The target is a multi-ubiquitin domain-containing protein from bacteria.

Target sequence: MTKMHEIYRVQVDGQAHTVNDPMITGAQLLDVVVKRPPDEFLVFQVLRSGQMEEIRPDETVDLREPGIEKFITFKSDRSFRFVIDGRRFEWGAPLITGLKLKQLAGVDPQTYGVWLEVRGGEDRPVENTETVDLTAPGVERFFTGKKTTTEG

Starting binder, a minibinder of 74 residues: SEMTKEEVKQRLLAYAKQLAKDSPKYKEKFLNIAESVFDLVYDRFKKTMSLEETLANLEEIISNVVKVFAEDDQ

Structure prediction before any mutation:
Amino acid sequence: MTKMHEIYRVQVDGQAHTVNDPMITGAQLLDVVVKRPPDEFLVFQVLRSGQMEEIRPDETVDLREPGIEKFITFKSDRSFRFVIDGRRFEWGAPLITGLKLKQLAGVDPQTYGVWLEVRGGEDRPVENTETVDLTAPGVERFFTGKKTTTEG
Amino acid sequence: SEMTKEEVKQRLLAYAKQLAKDSPKYKEKFLNIAESVFDLVYDRFKKTMSLEETLANLEEIISNVVKVFAEDDQ
Repeated sequence: MTKMHEIYRVQVDGQAHTVNDPMITGAQLLDVVVKRPPDEFLVFQVLRSGQMEEIRPDETVDLREPGIEKFITFKSDRSFRFVIDGRRFEWGAPLITGLKLKQLAGVDPQTYGVWLEVRGGEDRPVENTETVDLTAPGVERFFTGKKTTTEG
Repeated sequence: SEMTKEEVKQRLLAYAKQLAKDSPKYKEKFLNIAESVFDLVYDRFKKTMSLEETLANLEEIISNVVKVFAEDDQ
């Protein structure tokens, strides 16, 4: 019947839409609601808890996963900037967790730590569930390192 | 004239309570959504737009998210 084989439902900005590929990027979600260019907009997945997680334009989500299908978008830049292990990142939310920092760094959250560099003081370890506030002026700097623990 | 950050938050929570009047079983979820939206975007919007524009955008986002939850539970 159809050339696209399967149809997947998404909710974007409170309206139902359909897409033909379950592997969809943030940029493709923005295209569904005709918001271009993708660099001028943010996409957030709305979780069942009511929490929101940013989906970057190049980030892919799998709509076959339960609870993935709800998104909001709005015009804004990614004004929150930080550095992890010398690499620059832009982020669309005022807060970021230690878990997300480790995921962006490409390290195992179980065996690696992440630290926030603190001017004039001890670097601050950031636990996986702990948040860092990115709203202050300047660019926060993080580094990762393998934890020195004895594994059982 | 100028609202504080906390006054903006309380106005958003009041807006979420108003949206929940037709769906009282969702009141706590709508409040959680309003708080999440505020925490996520308030400081960003404050940097780039007026307080009036900030409130309008925050309320629009909340309204859009709330509609999605209300429809899915039906």

Everything here is computed: the structures are modelled, and each verdict of better or worse comes from a model's judgement of the interface, not from a laboratory measurement.

Problem: The first step makes two swaps in the binder, V37D in helix 2 and F69M in helix 3. The model can't settle where the starting design, our first reference, sits on the target, so the old contacts of Val37 and Phe69 are unknown. How is predicted binding affected by V37D and F69M together?

Solution: Negatively; the pair is predicted to bind worse, and the reference stays as it is. The variant's placement is unsettled too, so no contacts explain the result. One possibility is that a charged Asp costs more than a greasy Val if position 37 faces an oily surface, but the two swaps can't be separated.

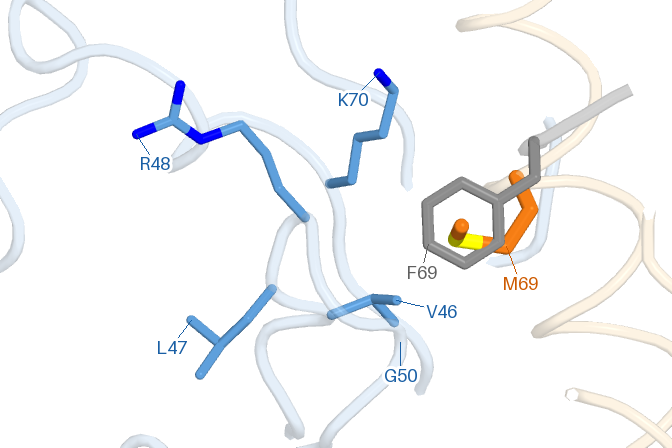
F69M, with target residues Val46, Leu47, Arg48, Gly50 and Lys70; the old side chain is gray, the new one orange and the target's residues blue. Each close-up shows one of several predicted models, with close polar atoms joined by dashes; the description keeps to bonds found in a majority of the models.

Problem: Return to the starting design and make four swaps: R44V in helix 2, then I61A, V68Q and F69Y in helix 3. Again, the old contacts can't be read. Does this set undermine what the reference already does well against the target?

Solution: No, it keeps pace: predicted binding is about the same, and the reference is kept. The set removes a charge, trims one oily side chain and makes two others more polar. With no dependable placement before or after, effects that cancel look the same as effects that never existed.

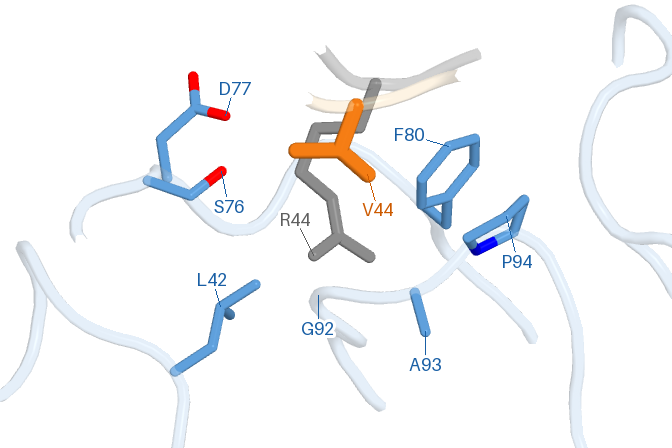
R44V, with target residues Leu42, Ser76, Asp77, Phe80, Gly92, Ala93 and Pro94.

Problem: Now a single swap in helix 2, D39N, which removes a negative charge while barely changing the side chain's size. What Asp39 touches in the reference is unknown. Is predicted binding to the target enhanced by the D39N variant?

Solution: No, it is essentially unaltered, and the reference stands. This time the variant's placement can be read, and Asn39 keeps no lasting contact with the target. That suggests position 39 lies off the interface, where a change of charge would matter little.

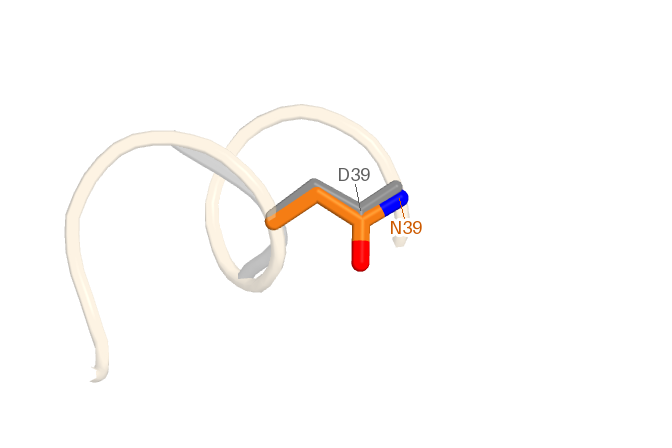
D39N, with the old binder laid onto the new pose; no target residue is close enough to be drawn.

Problem: One position along in helix 2, L40I exchanges one oily side chain for another of the same size but different branching. Leu40's own contacts are still unreadable. Does L40I make the modelled association less stable?

Solution: No, its predicted stability is about the same, so the reference doesn't change. In the variant's pose, Ile40 rests against the target's Phe44 and Met52. Both are oily, so either Leu or Ile plausibly suits them.

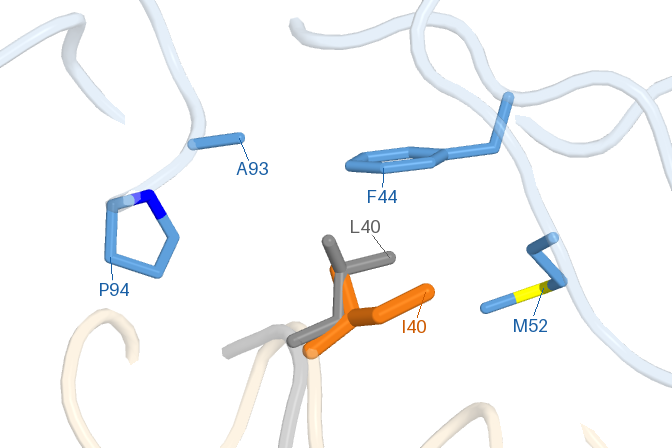
L40I, with target residues Phe44, Met52, Ala93 and Pro94.

Problem: The next step pairs I33K in helix 2 with V65M in helix 3. The first puts a long, positively charged side chain where an oily one was; the second keeps an oily character but adds length. The old contacts remain unknown. Sort the pair into one of three bins: stronger binder, weaker binder, or no change.

Solution: Weaker binder, by prediction, and the reference is kept. No settled pose shows why. The charge brought by Lys33 is a reasonable suspect, though V65M may share the blame.

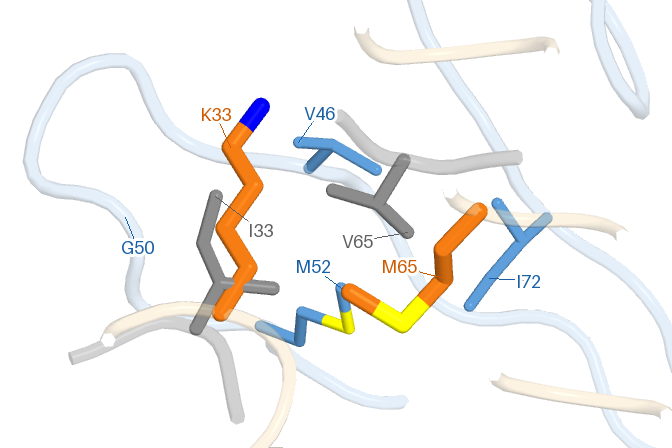
I33K and V65M, with target residues Val46, Gly50, Met52 and Ile72.

Problem: Two swaps in helix 3 come next, V68I and D72Y. One lengthens an oily side chain slightly; the other replaces a small negative charge with a large aromatic ring. Neither old residue has a readable contact. How is predicted binding affected?

Solution: Positively. The pair is predicted to bind better and becomes the new reference, now with contacts that can be read. Ile68 lies against the target's Asp13 and Ile72, while Tyr72 lies against Gln11 and Lys70. The larger side chains probably offer more surface to the target, but the gain belongs to the pair.

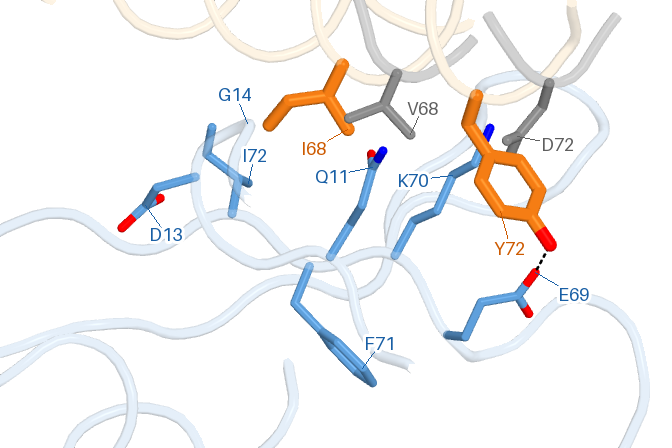
D72Y and V68I, with target residues Gln11, Asp13, Gly14, Glu69, Lys70, Phe71 and Ile72.

Problem: Four swaps are made on this reference: I33L and L40M in helix 2, N64L and I68R in helix 3. Ile33 touches the target's Gly50 and shares a backbone-to-backbone hydrogen bond with it; Leu40 sits against Phe44 and Met52; Ile68 meets Asp13 and Ile72; Asn64 has no lasting contact. Does the set undermine what the reference does well?

Solution: Yes, it undermines it: predicted binding is worse, and the reference stays. The model loses its settled placement, so there are no new contacts to compare. Arg68 puts a charge beside oily Ile72, a plausible cost, but three other swaps came with it.

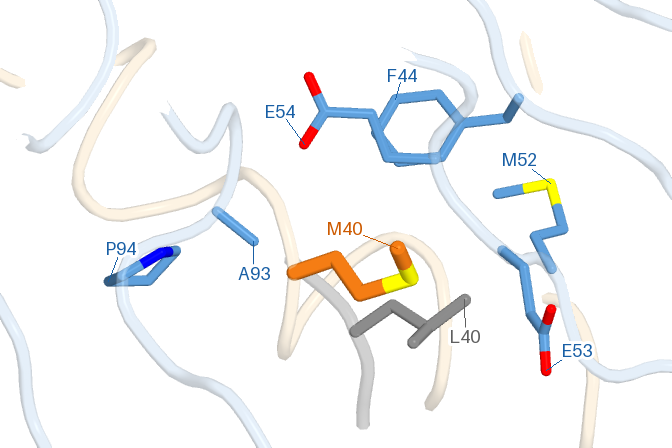
L40M, with target residues Phe44, Met52, Glu53, Glu54, Ala93 and Pro94.

Problem: Another set of four follows: N32E, V37A and F45N in helix 2, with E71L in helix 3. In the reference, Asn32's side chain hydrogen-bonds to the backbone of the target's Ser49 and touches Gly50 and Gln51. Val37 meets Met52, Phe45 lies by Asp77, and Glu71 holds nothing steadily. Is predicted binding enhanced by this variant?

Solution: No, it is diminished, and the reference is kept. The new placement is uncertain. Three of the four positions had contacts to lose, and the smaller Ala37 and Asn45 may fill less space, though the set doesn't reveal which swap matters.

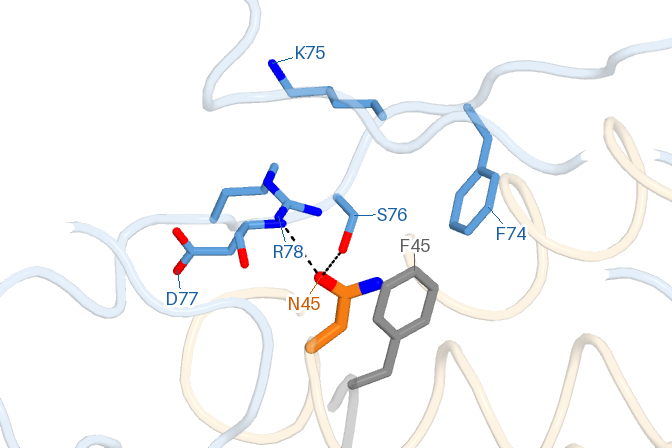
F45N, with target residues Phe74, Lys75, Ser76, Asp77 and Arg78.

Problem: V37A appears again, now with E59L in helix 3. Val37 touches the target's Met52; Glu59 has no steady partner. Does this pair make the modelled association less stable?

Solution: Yes, much less stable by prediction, and the reference remains. No reliable pose shows what Ala37 or Leu59 does. Ala has less oily surface than Val to offer Met52, which could account for part of the loss, but E59L is also present.

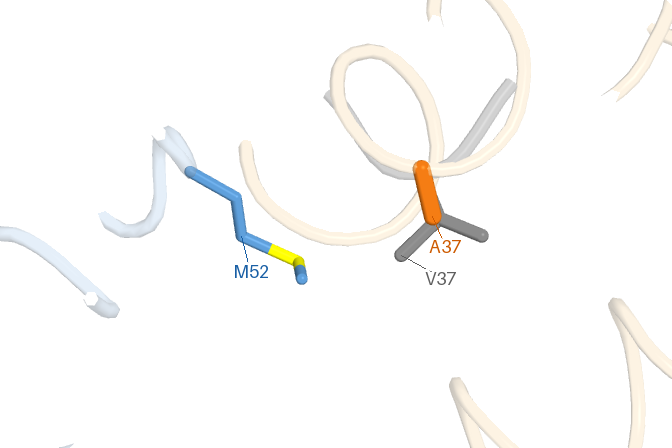
V37A, with the variant laid onto the earlier design's pose and target residue Met52.

Problem: This step makes V37A alone. The old contact is the same: Val37 in helix 2 against the target's Met52. Sort the swap: stronger binder, weaker binder, or no change.

Solution: Weaker binder, as predicted, so the reference keeps Val37. With nothing else altered, the loss can be assigned to this swap. The variant's contacts are unreadable, but losing oily bulk next to Met52 is a likely reason.

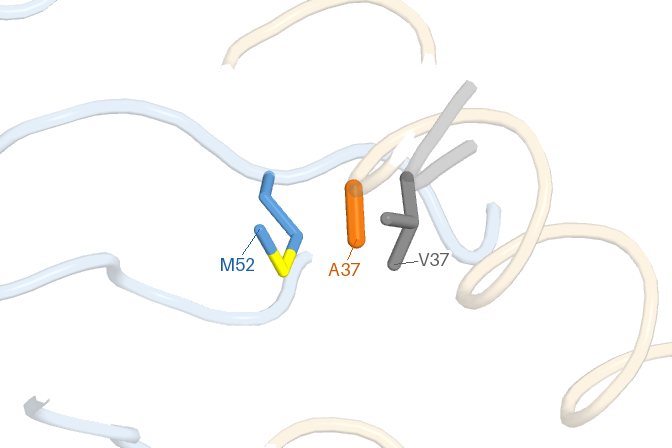
V37A, with target residue Met52.

Problem: Four swaps again: S36Y, L40V and D43E in helix 2, and Y72R in helix 3. Ser36 touches the target's Gln51 and Met52, and its side chain hydrogen-bonds to Met52's backbone. Leu40 meets Phe44 and Met52, Tyr72 meets Gln11 and Lys70, and Asp43 has no lasting contact. How is predicted binding affected?

Solution: Negatively, and by a wide margin; the reference stands. The placement is lost, so the cause stays open. Arg72 would bring a positive charge towards the target's Lys70, which is also positive, and that may be one of several costs.

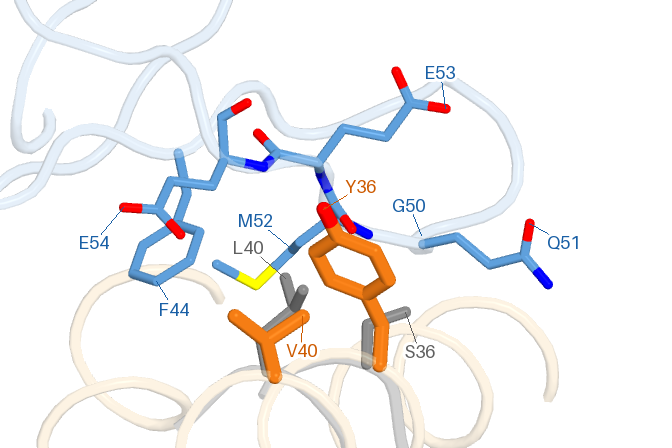
L40V and S36Y, with the variant laid onto the earlier design's pose and target residues Phe44, Gly50, Gln51, Met52, Glu53 and Glu54.

Problem: A single swap in helix 3, I68H, trades an oily side chain for a more polar ring. Ile68 rests against the target's Asp13 and Ile72. Does I68H undermine what the reference does well?

Solution: Yes, it undermines it; predicted binding is worse, and Ile68 stays in the reference. Here the swap stands alone, so the loss is its own. The new contacts are unclear, but His is probably a poorer match than Ile for oily Ile72.

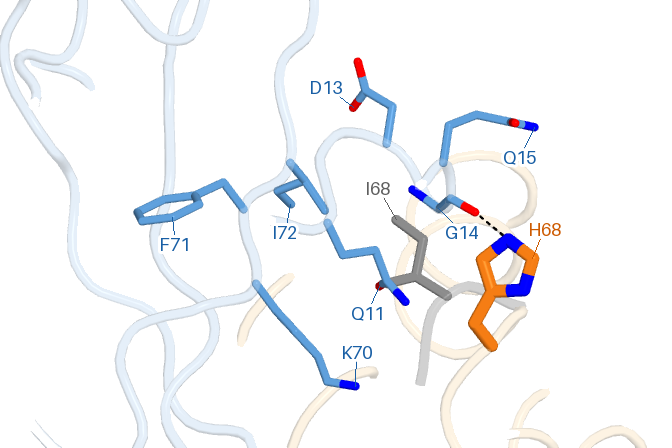
I68H, with target residues Gln11, Asp13, Gly14, Gln15, Lys70, Phe71 and Ile72.

Problem: Four swaps fall around the turn between helices 2 and 3: T48K at the end of helix 2, M49Y in the loop, and E59L and E60Y in helix 3. Thr48 touches the target's Arg78, Met49 only grazes Asp77 and Arg78, and Glu59 and Glu60 have no steady contact. Is predicted binding enhanced?

Solution: Yes, greatly enhanced, and this variant becomes the reference. Tyr49's side chain hydrogen-bonds to the backbones of Ser76 and Arg78, and it touches Gly92. Tyr60 lies against Phe74, Pro94, Leu95 and Thr135. Lys48 has slight contact with Ser76 and Asp77, while Leu59 has none that lasts. Elsewhere, the binder's Glu52 gains a salt bridge with Lys100, and Glu53 gains contact with Trp91 and a hydrogen bond to Gly92's backbone; Phe45 loses Asp77. The two aromatic side chains probably help, but the set shares the credit.

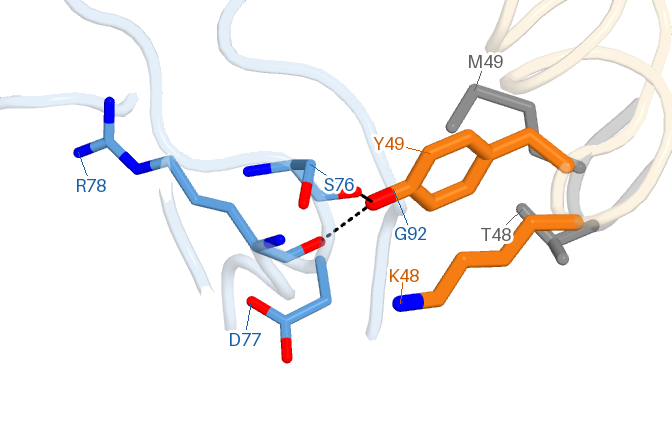
M49Y and T48K, with the old binder laid onto the new pose and target residues Ser76, Asp77, Arg78 and Gly92.

Problem: I33A trims a side chain in helix 2. Ile33 touches the target's Gly50 and shares a backbone-to-backbone hydrogen bond with it. Does I33A make the modelled association less stable?

Solution: No, it becomes more stable by prediction, and I33A joins the reference. The backbone bond to Gly50 survives, and Ala33 now touches Met52. Nearby, Lys29 gains a hydrogen bond to Arg48's backbone and Val37 gains Phe44, while Tyr49 loses its bond to Arg78's backbone. The smaller side chain may relieve crowding.

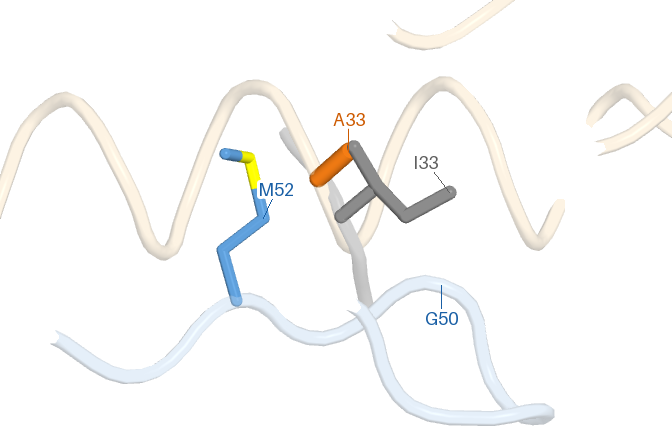
I33A, with target residues Gly50 and Met52.

Problem: V41N in helix 2 is paired with N64M in helix 3. Val41 rests against the target's Phe44; Asn64 has no lasting contact. Sort the pair: stronger binder, weaker binder, or no change.

Solution: No change, by prediction, so the reference is kept. Asn41 still touches Phe44, and Met64 reaches Ile72. Arg44 also gains Leu42, but Val37 loses Phe44 and Met52, and Ile68 loses Val46. New oily contact at 64 may simply offset those losses.

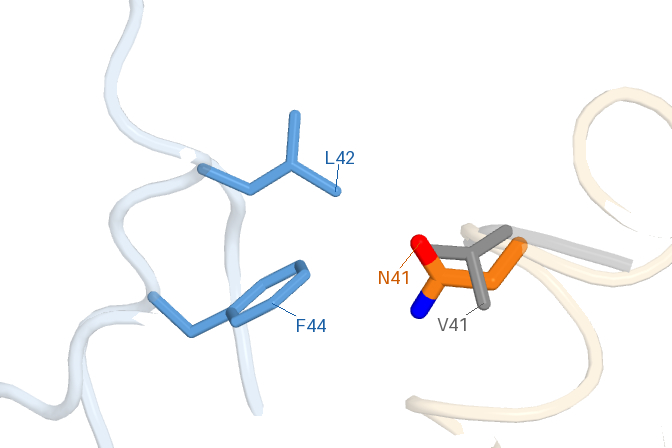
V41N, with target residues Leu42 and Phe44.

Problem: Y15H in helix 1 joins E53R in helix 3. Tyr15 only brushes the target's Leu95 and Thr131. Glu53 touches Trp91 and Gly92, and its side chain hydrogen-bonds to Gly92's backbone. How is predicted binding affected?

Solution: Negatively, and severely; the reference doesn't move. His15 holds no steady contact, and Arg53 leaves Trp91 and Gly92 for a slight touch on Asp77. Tyr49 loses Gly92, Lys48 loses contact with Asp77, and Glu52 packs less well with Lys100. Reversing the charge at 53 probably disturbs this region, although Y15H may contribute.

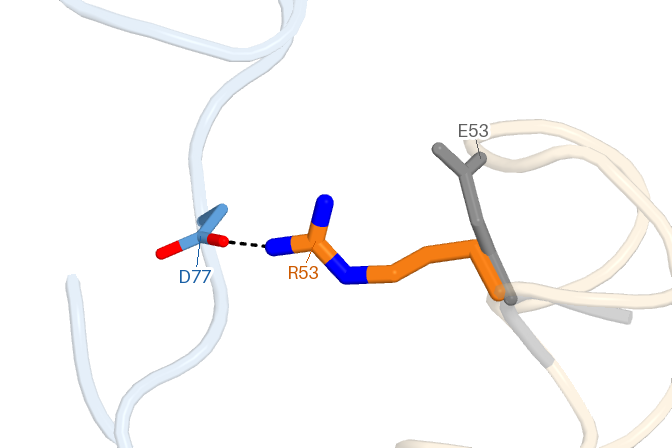
E53R, with the old binder laid onto the new pose and target residue Asp77.

Problem: S36T in helix 2 adds a little bulk, and S63Q in helix 3 adds a longer polar side chain. Ser36 touches the target's Gln51 and Met52 and hydrogen-bonds to Met52's backbone; Ser63 has no lasting contact. Does the pair undermine what the reference does well?

Solution: Yes, badly, according to the prediction, and the reference is retained. Thr36 keeps Met52 but loses Gln51 and the hydrogen bond. Gln63 only grazes Leu95. Asn32 loses its bond to Ser49's backbone, and although Tyr72 gains contacts with Val46, Leu47 and Arg48, they don't make up the difference. Thr's extra bulk may fit poorly, but S63Q can't be ruled out.

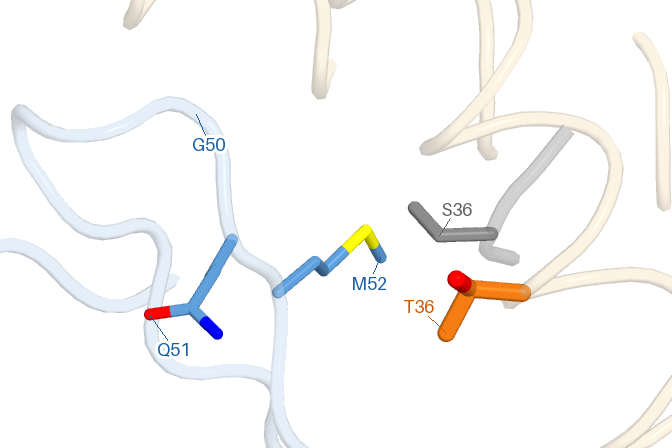
S36T, with target residues Gly50, Gln51 and Met52.

Problem: Four swaps in helix 3: E52A, E53M, L59A and Y72D. Glu52 has a salt bridge with the target's Lys100, Glu53 holds Trp91 and Gly92, Leu59 only skims Leu95 and Thr131, and Tyr72 lies against Lys70. Is predicted binding enhanced?

Solution: No, it is greatly diminished, and the reference stays. Ala52 and Ala59 keep no steady contact, and Met53 shifts to Pro94. Asp72 does form a salt bridge with Lys70, yet the variant still falls far behind. Tyr49 and Asn57 also lose their contacts with Gly92. Removing the charge that pairs with Lys100 is a likely cost, shared with the other swaps.

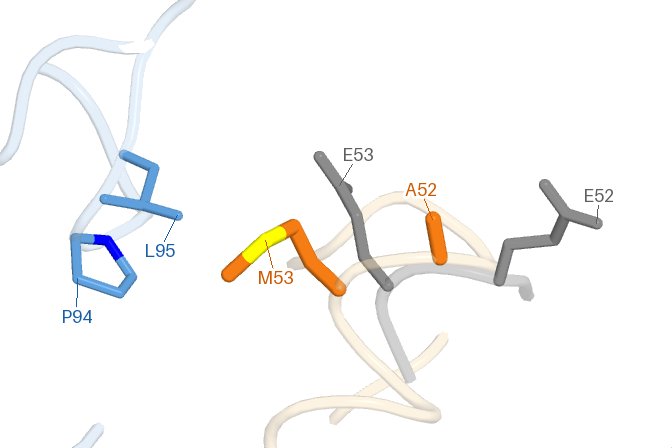
E53M and E52A, with the old binder laid onto the new pose and target residues Pro94 and Leu95.

Problem: A56M, in helix 3, replaces a very small side chain with a long, flexible, oily one. Ala56 touches the target's Trp91. Does A56M make the modelled association less stable?

Solution: No, its predicted stability is about the same, and the reference keeps Ala56. Met56 trades Trp91 for Ala93, Leu95 and Thr97. One oily contact may simply replace another.

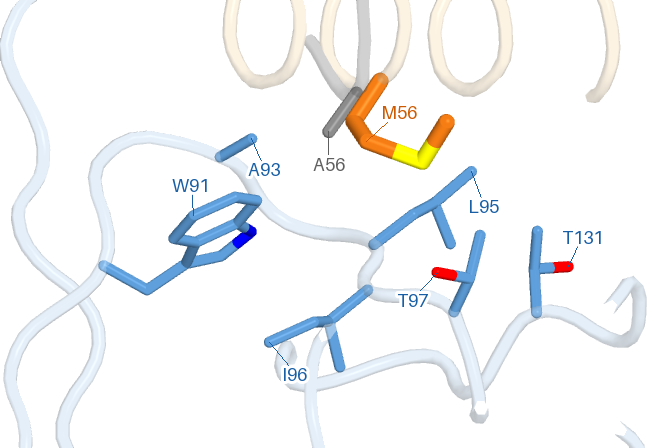
A56M, with target residues Trp91, Ala93, Leu95, Ile96, Thr97 and Thr131.

The best design overall is therefore the reference set by I33A. It carries seven swaps from the start, I33A, T48K, M49Y, E59L, E60Y, V68I and D72Y, and is predicted to bind far better than the starting design.

Final binder: SEMTKEEVKQRLLAYAKQLAKDSPKYKEKFLNAAESVFDLVYDRFKKKYSLEETLANLLYIISNVVKIFAEYDQ

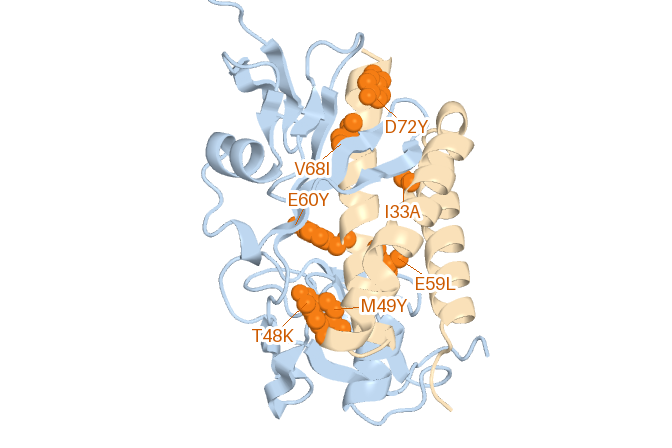
The whole final complex, with the target in pale blue, the binder in pale orange and the side chains that differ from the start as orange spheres.

What does this target want from a binder? The predictions favor an oily stripe along helix 2, facing the target's Phe44 and Met52. Position 37 needs Val's bulk, since Ala alone is predicted to weaken binding. Position 40 accepts Leu or Ile. Position 33 prefers a small Ala, and Ser36 is best left alone, though the swaps tried there had company. In helix 3, position 68 wants Ile near Val46 and Ile72; His alone does worse. Tyr72 suits Lys70, and both steps that put a charge there fared badly, though neither tested it alone.

Around the turn, the predictions favor Tyr49 near Gly92 and Tyr60 against Phe74, Pro94 and Leu95, with credit shared across their step. Negative side chains belong at 52, facing Lys100, and at 53, beside Trp91 and Gly92; the steps that removed them did far worse, again alongside other swaps. Position 56 tolerates Ala or Met. Above all, avoid trimming Val37, making position 68 polar, or giving up the acids at 52 and 53.